The binder covers a patch of β-strands and neighbouring loops on a DUF2187 domain-containing protein from Bacillota. The strands mix hydrophobic side chains with serines and lysines, while the loops bring a tyrosine, an asparagine and several charged residues.

Target: MEKEKLHIGDQVTCSVKEDMDAPFEGVVEKVYENSALLSITQYASADRTHAMELNHKIVVSLARMKMAKKQAHQAKEA

Starting minibinder, 70 residues: QSALRRARAIIERFERRRPELYGLYAALSPGKREKVVEMLAEALRRESSMSFVGLFDAFLTAVDEARRMD

Predicted starting complex, target first:
């Protein structure tokens, strides 16, 4: 993931096996030079305790994340 | 002194757990790496009970600032 493609509020999918057993989704809260702080928004039920221990926040390298293009779930709800 | 020791231990933990985040720090010159350690230690002195995300924020903020140093 290139830094210029990532903005605060973007939804991303990532995998951080050190903290979460399965891939999860988050919303970008802050962008650093090569990483971003995410608010964890979707995760496997087995990871619920892990997400709570992280206070639903995690820093992830840009290389480990992809844009979540599943906005088709009624993005018109504005 | 104990904040400096904690800061170095935290950075070593980043190396083991998150090597790609450690790589951002390791790419700095030795003097800039020492500045990052000092900045993280100062953050720990100001807030001794820092959350995991707070530690990452302080660390990455310090790396970004140190990169801009002359």
């Amino acid at each position: 993931m290139e830094k210029e493609k990532l903005h605060i509020g973007d939804q991303v999918t990532c995998s951080v096996k050190e903290d979460m057993d399965a891939p999860f989704e988050g919303v970008v809260e802050k962008v650093y030079e090569n990483s971003a702080l995410l608010s964890i928004t979707q995760y496997a039920s087995a990871d619920r305790t892990h997400a709570m221990e992280l206070n639903h926040k995690i820093v992830v390298s840009l290389a480990r994340m992809k844009m979540a293009k599943k906005q088709a779930h009624q993005a018109k709800e504005a | 002194q104990s904040a400096l020791r904690r800061a170095r231990a935290i950075i070593e933990r980043f190396e083991r757990r998150r090597p790609e985040l450690y790589g951002l720090y390791a790419a700095l010159s030795p003097g800039k790496r020492e500045k990052v350690v000092e900045m993280l230690a100062e953050a720990l002195r100001r807030e001794s009970s820092m959350s995991f995300v707070g530690l990452f924020d302080a660390f990455l903020t310090a790396v970004d600032e140190a990169r801009r140093m002359d």

Every structure and binding outcome here is computed, and none is measured. Each mutant is built on and compared with the baseline, the best design so far. Residues belong to the binder unless marked as the target's.

## Mutant 1: L24F

Is L24F expected to enhance binding to the target?

Prediction: Yes, greatly. The starting design has no reliable docked arrangement, whereas Phe24, on helix 2, rests against target Asn34 and Ser61. A broad, flat ring may cover this polar patch better than branched leucine does. This mutant becomes the baseline.

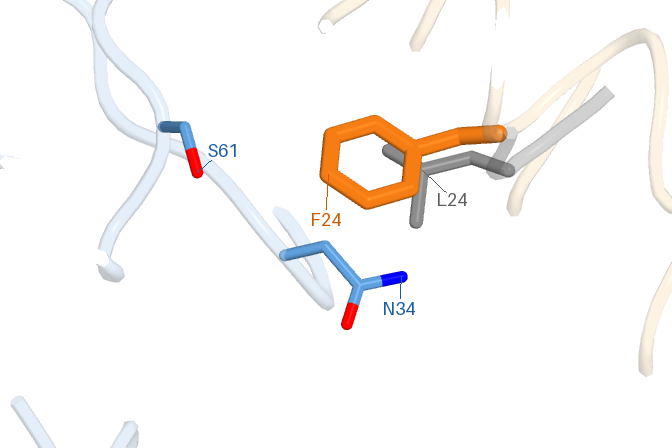
L24F beside target Asn34 and Ser61, with the old side chain gray, the new one orange and target residues blue. Here and below, any dashes link polar atoms that lie close in one sampled model; the discussion ignores those that don't recur across predictions.

## Mutant 2: E20A and L60Q

Would you expect E20A with L60Q to make a better or a worse binder?

Prediction: A far worse binder, with no dependable pose. In the baseline, Glu20 on helix 2 hydrogen-bonds to target Ser61 and forms a salt bridge with target Arg64, while Leu60 on helix 4 lies against target Tyr32 and Val59. Losing the charge or making the hydrophobic contact polar could each be responsible.

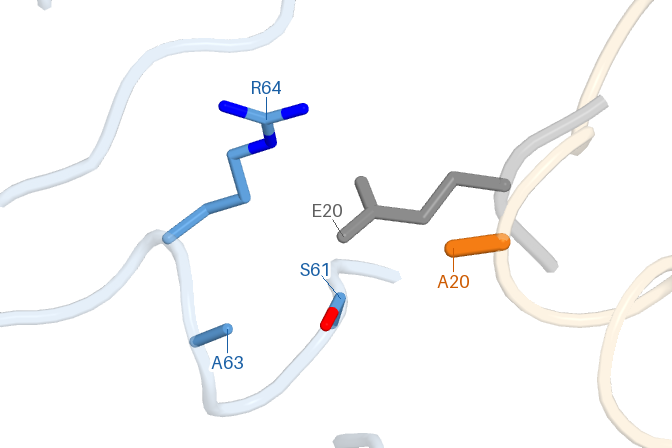
E20A, laid onto the baseline pose, near target Ser61, Ala63 and Arg64.

## Mutant 3: L21N

What is the modelled effect of L21N on binding?

Prediction: Strongly negative. Leu21, on helix 2, sits against target Val59 and Ser61, and with asparagine the binder cannot be placed reliably. A polar amide is probably a poor partner for the valine's methyl groups.

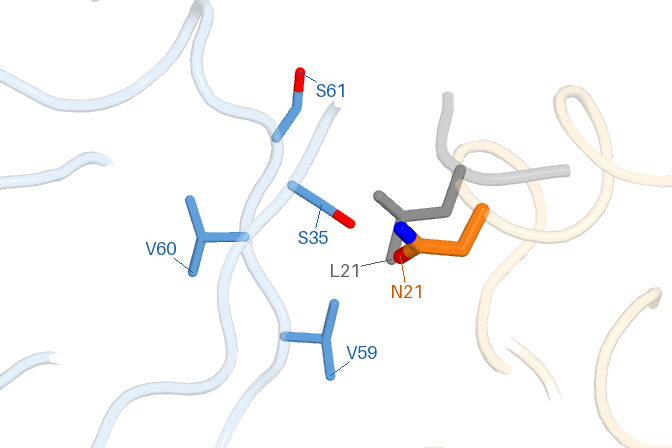
L21N with target Ser35, Val59, Val60 and Ser61.

## Mutant 4: R18K and E20K

Does R18K with E20K enhance predicted binding?

Prediction: No, it sharply reduces it, and the docking becomes uncertain. In the baseline, loop residue Arg18 touches target Val16 and Glu18, pairs with target Asp19 and hydrogen-bonds to the backbone of target Val59. Lysine keeps that charge but lacks arginine's spread of hydrogen-bond donors, and Lys20 cannot form the salt bridge to target Arg64. Either swap may contribute.

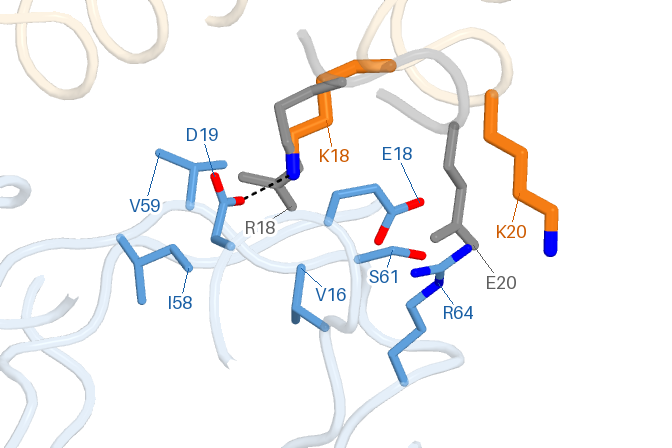
R18K and E20K amid target Val16, Glu18, Asp19, Val59, Ser61 and Arg64.

## Mutant 5: D57I and D64E

Should we expect a better or a worse binder from D57I with D64E?

Prediction: A much worse binder. On helix 4, Asp57 forms a salt bridge with target Lys30 and a hydrogen bond to target Tyr32; Ile57 trades both for contact with target Leu37. Glu64 keeps Asp64's hydrogen bond to the backbone of target Glu33 but leans on target Tyr32, and Val53 gains contact with target Leu54. Asp57's lost polar bonds are a plausible cause, though the swaps are not separated.

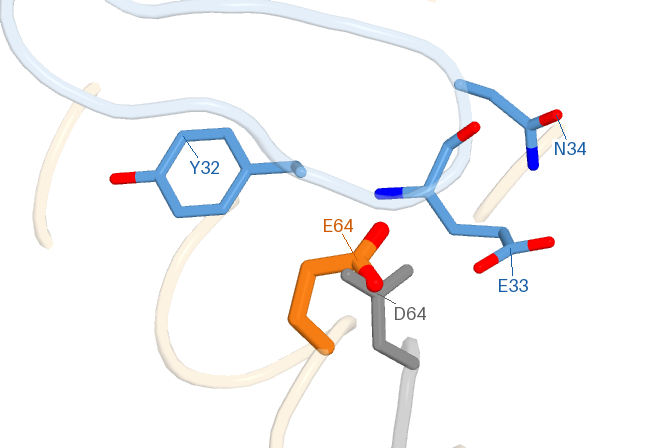
D64E next to target Tyr32, Glu33 and Asn34.

## Mutant 6: D64I

In brief, what does D64I do to computed binding?

Prediction: The effect is strongly negative, and no convincing complex emerges. Asp64 lies against target Glu33 and accepts a hydrogen bond from its backbone. Isoleucine's side chain cannot make that bond, which suggests that this loop needs a polar partner.

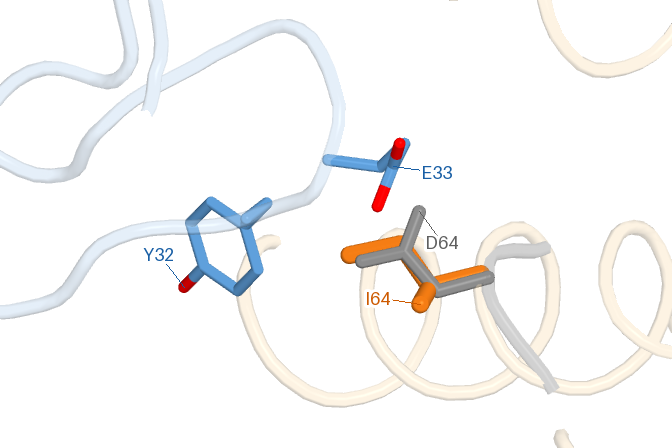
D64I, superimposed on the baseline pose, by target Tyr32 and Glu33.

## Mutant 7: I10A and F56L

Is I10A with F56L predicted to enhance binding?

Prediction: Yes, it enhances binding. Position 10, on helix 1, makes no lasting target contact before or after. On helix 4, Leu56 meets target Val59 as Phe56 does, and Thr61 gains a hydrogen bond to target Lys30. Smaller side chains may let the helices settle differently, but neither swap can take the credit alone. Both join L24F in the baseline.

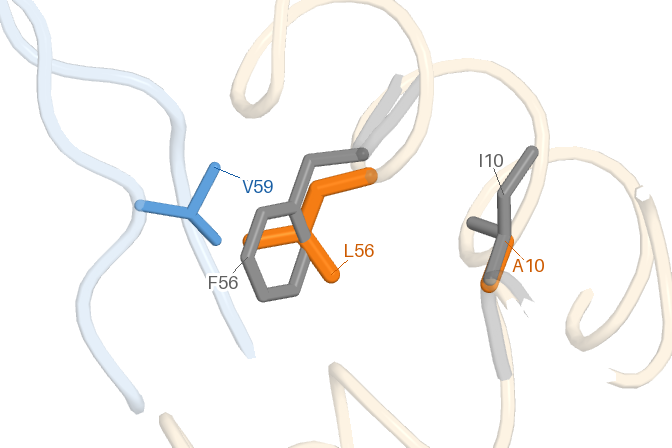
F56L and I10A, with target Val59.

## Mutant 8: V53D and D57I

Do V53D and D57I together make a better or a worse predicted binder?

Prediction: A far worse binder, without a trustworthy pose. Val53, on helix 4, rests on target Lys57. An aspartate might seem a natural partner for that lysine, but it gives up nonpolar surface, and D57I again removes the group that bonds to target Lys30 and Tyr32. Both mutants carrying D57I fare badly, which casts suspicion on it without isolating it.

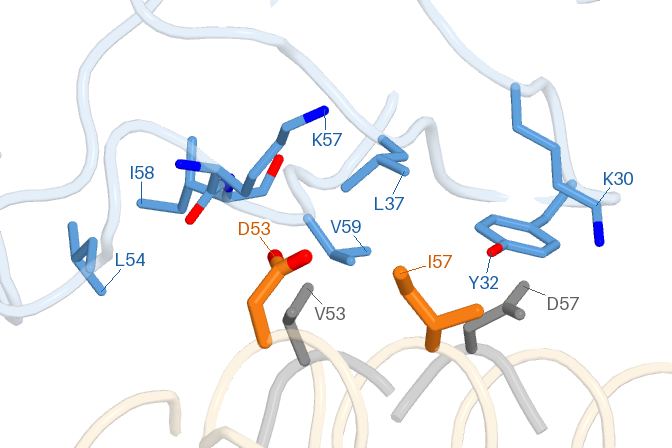
D57I and V53D among target Lys30, Tyr32, Leu37, Leu54 and Lys57.

## Mutant 9: P19R

What is the expected effect of P19R on binding?

Prediction: Strongly negative, with no reliable placement on the target. Pro19 only grazes target Glu18, so contacts do not explain the loss. Proline's rigid ring may help shape the start of helix 2, between Arg18 and Glu20.

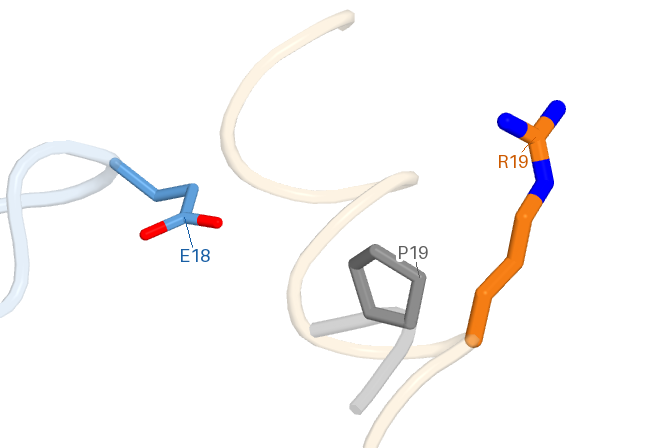
P19R near target Glu18.

## Mutant 10: L56I and D64M

Does L56I with D64M enhance modelled binding?

Prediction: No, it greatly reduces it. Ile56 still meets target Val59. Met64 touches target Tyr32 and Glu33 but loses the backbone hydrogen bond, and Arg68 comes close to the likewise positive target Lys3. The result echoes D64I, although isoleucine's different branching at position 56 may also matter.

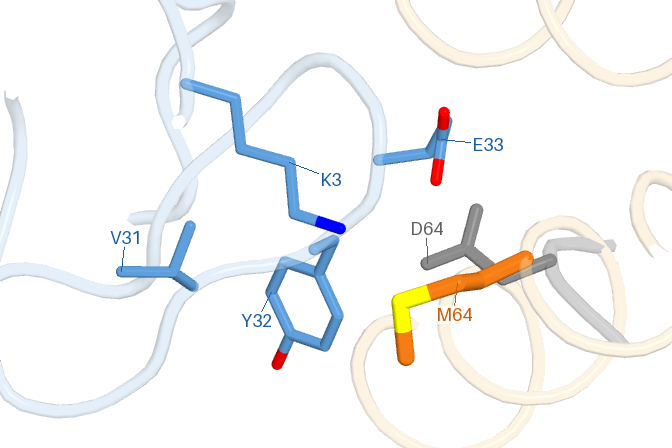
D64M with target Lys3, Val31, Tyr32 and Glu33.

## Mutant 11: E15R and L60M

Would you expect a better or a worse binder from E15R with L60M?

Prediction: Neither; it stays comparable. Position 15, on helix 1, has no persistent target contact with either charge, and Met60 covers target Tyr32 as leucine does, apparently an adequate hydrophobic substitute. Arg18 picks up a salt bridge with target Asp19 and Asp64 touches target Tyr32, without net benefit. The baseline stands.

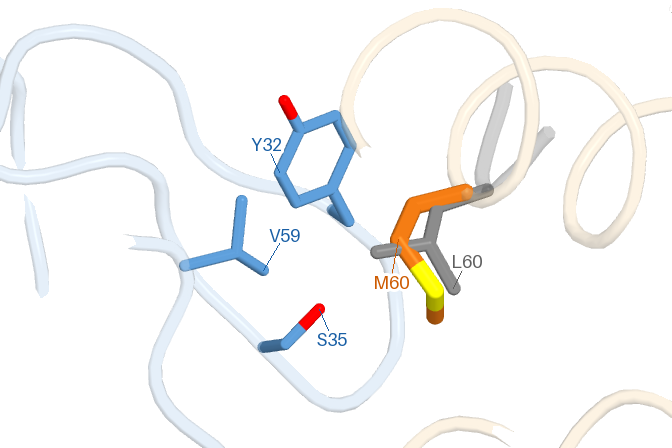
L60M beside target Tyr32, Ser35 and Val59.

## Mutant 12: R18E

What is the computed effect of R18E on binding?

Prediction: Negative. In this baseline, Arg18 contacts target Val16 and hydrogen-bonds to the backbone of target Val59. Glutamate does neither and puts a negative charge near target Asp19, where repulsion is likely. Glu20 also stops packing against target Arg64.

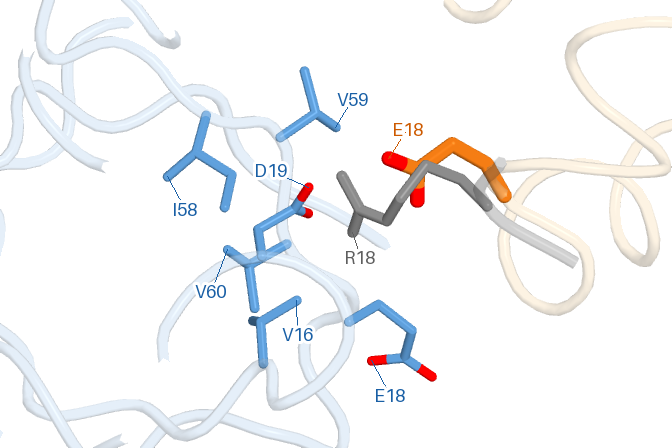
R18E among target Val16, Glu18, Asp19 and Val59.

## Mutant 13: R67K

Is R67K expected to enhance binding?

Prediction: No, binding is essentially unaltered. Arg67, on helix 4, lies against target Glu33, whereas lysine only brushes target Glu33 and Asn34. Close contact here seems to add little, and the baseline keeps arginine.

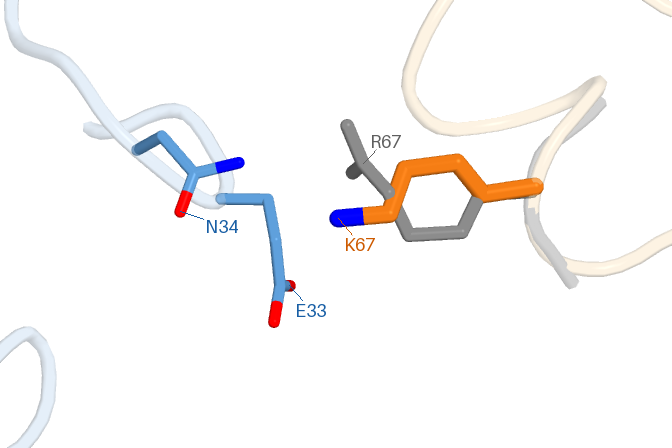
R67K by target Glu33 and Asn34.

## Mutant 14: E20K

Does E20K alone give a better or a worse modelled binder?

Prediction: A worse binder. Lys20 still touches target Ser61 and Arg64, but glutamate's hydrogen bond and salt bridge are gone. Both Lys20 and Arg18 now sit near the positive charge of target Arg64, which suggests repulsion. An added contact between Phe24 and target Ser61 does not compensate.

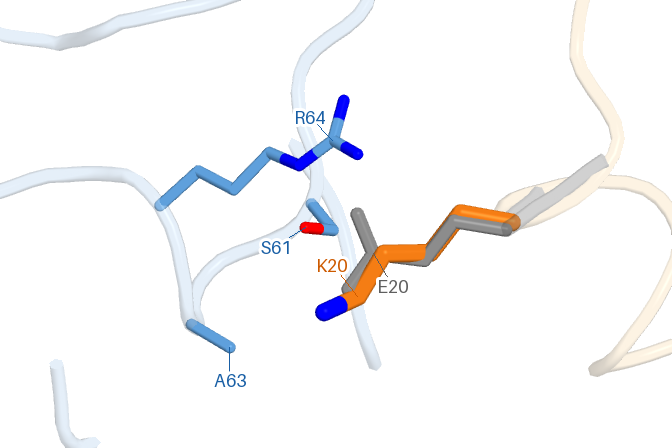
E20K with target Ser61, Ala63 and Arg64.

## Mutant 15: F24W

What is the predicted effect of F24W on binding?

Prediction: Negative. In this baseline Phe24 rests on target Asn34. Tryptophan also reaches target Ser35 and Ser61, but Leu21 loses its own contact with target Ser61. The larger ring may be crowding its neighbour, so touching more of the target need not help.

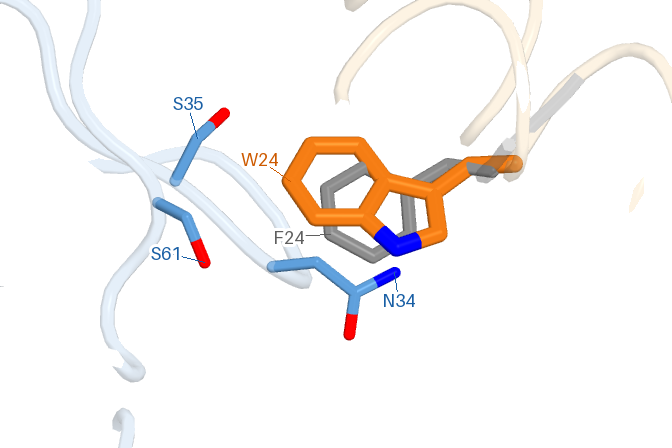
F24W against target Asn34, Ser35 and Ser61.

## Mutant 16: F24Y

Does F24Y enhance computed binding?

Prediction: No, binding is about the same. Tyr24 keeps the contact with target Asn34 and hydrogen-bonds to target Ser61, while Glu20 loses its bond to that serine. One hydrogen bond appears to replace another, and Phe24 stays in the baseline.

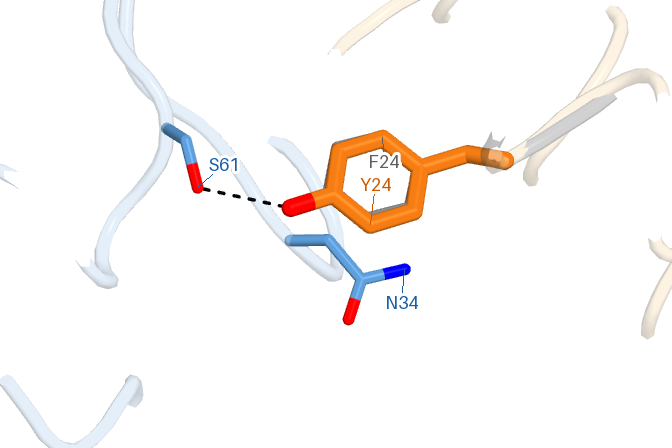
F24Y beside target Asn34 and Ser61.

## Mutant 17: V53I

Should we expect V53I to make a better or a worse binder?

Prediction: Neither; it stays comparable. Isoleucine keeps valine's contact with target Lys57 and extends to target Leu37 and Ile58. Meanwhile, the hydrogen bonds from Glu20 to target Ser61 and from Thr61 to target Lys30 disappear. Gains and losses may cancel, and the swap is not carried forward.

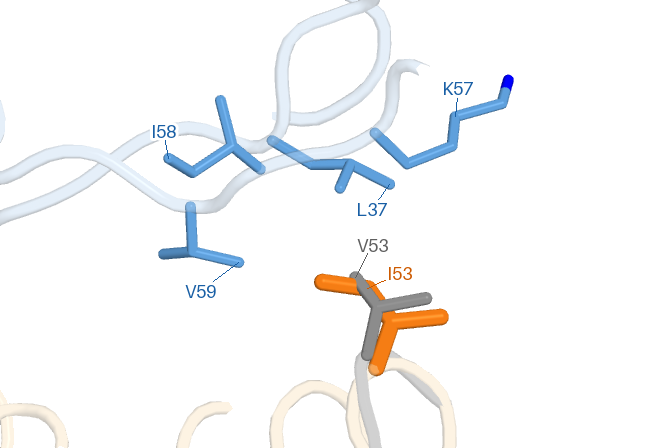
V53I among target Leu37, Lys57, Ile58 and Val59.

## Mutant 18: L4R

What is the modelled effect of L4R on binding?

Prediction: Neutral. Neither leucine nor arginine at this helix 1 position holds a contact with the target, which probably explains why such different chemistry is tolerated. The baseline is unchanged.

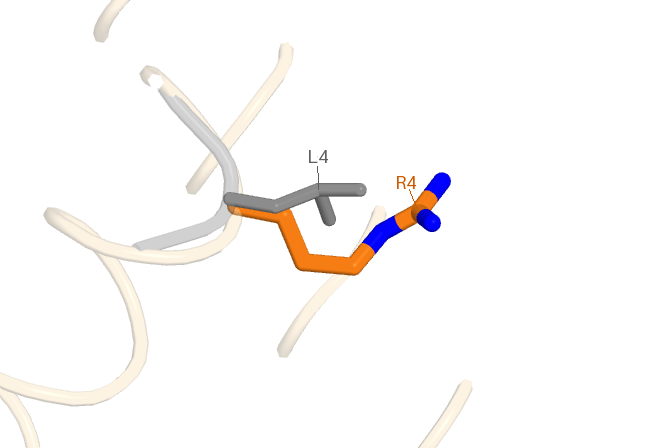
L4R, with no target residue near enough to draw.

## Mutant 19: L4V and R67A

Is L4V with R67A predicted to enhance binding?

Prediction: No, binding is much the same. Position 4 remains off the interface, and Ala67 gives up arginine's contact with target Glu33. As with R67K, that contact seems dispensable. Neither swap is kept.

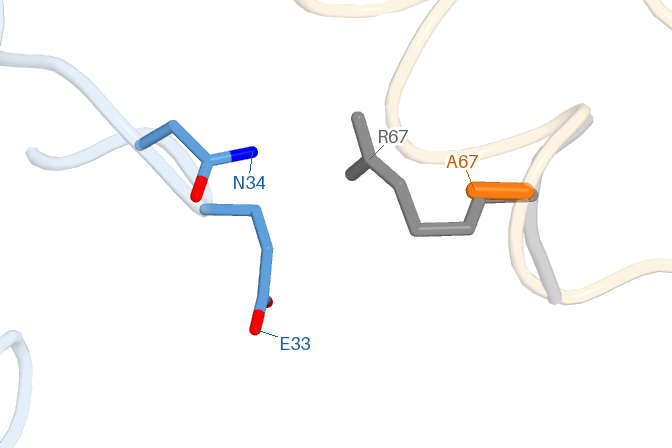
R67A near target Glu33 and Asn34.

## What this target wants

The best design overall is mutant 7, which carries I10A, L24F and F56L. It is predicted to bind far better than the start, and its interface is modelled with confidence.

Final design: QSALRRARAAIERFERRRPELYGFYAALSPGKREKVVEMLAEALRRESSMSFVGLLDAFLTAVDEARRMD

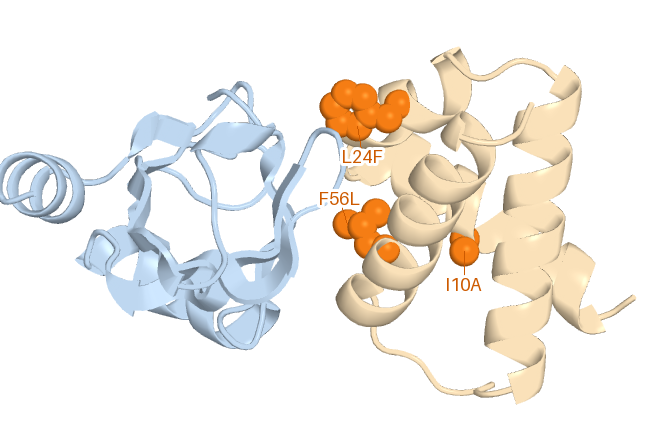
The final complex, with the target pale blue, the binder pale orange and the side chains from I10A, L24F and F56L as orange spheres.

The predictions favor a hydrophobic centre built from helices 2 and 4, with Leu21 and Leu56 against target Val59, leucine or methionine at position 60 against target Tyr32, and valine or isoleucine at position 53 against target Lys57. At position 24 they favor a single aromatic ring, phenylalanine or tyrosine, over target Asn34; leucine and tryptophan both fare worse.

Around that centre, they favor matched polar partners: Arg18 at the backbone of target Val59, an acidic Glu20 opposite target Arg64, and Asp64 at the backbone of target Glu33. Asp57, which links target Lys30 and Tyr32, also looks worth keeping, though that evidence comes only from paired swaps. Arg17 pairs with target Asp19 and Thr61 bonds to target Lys30, but neither is tested directly.

They disfavor reversing the charge at position 18 or 20, a polar residue such as asparagine at 21, a hydrophobic one at 64, and arginine in place of Pro19. Positions 4, 15 and 67 tolerate the swaps tried and appear to leave the most freedom.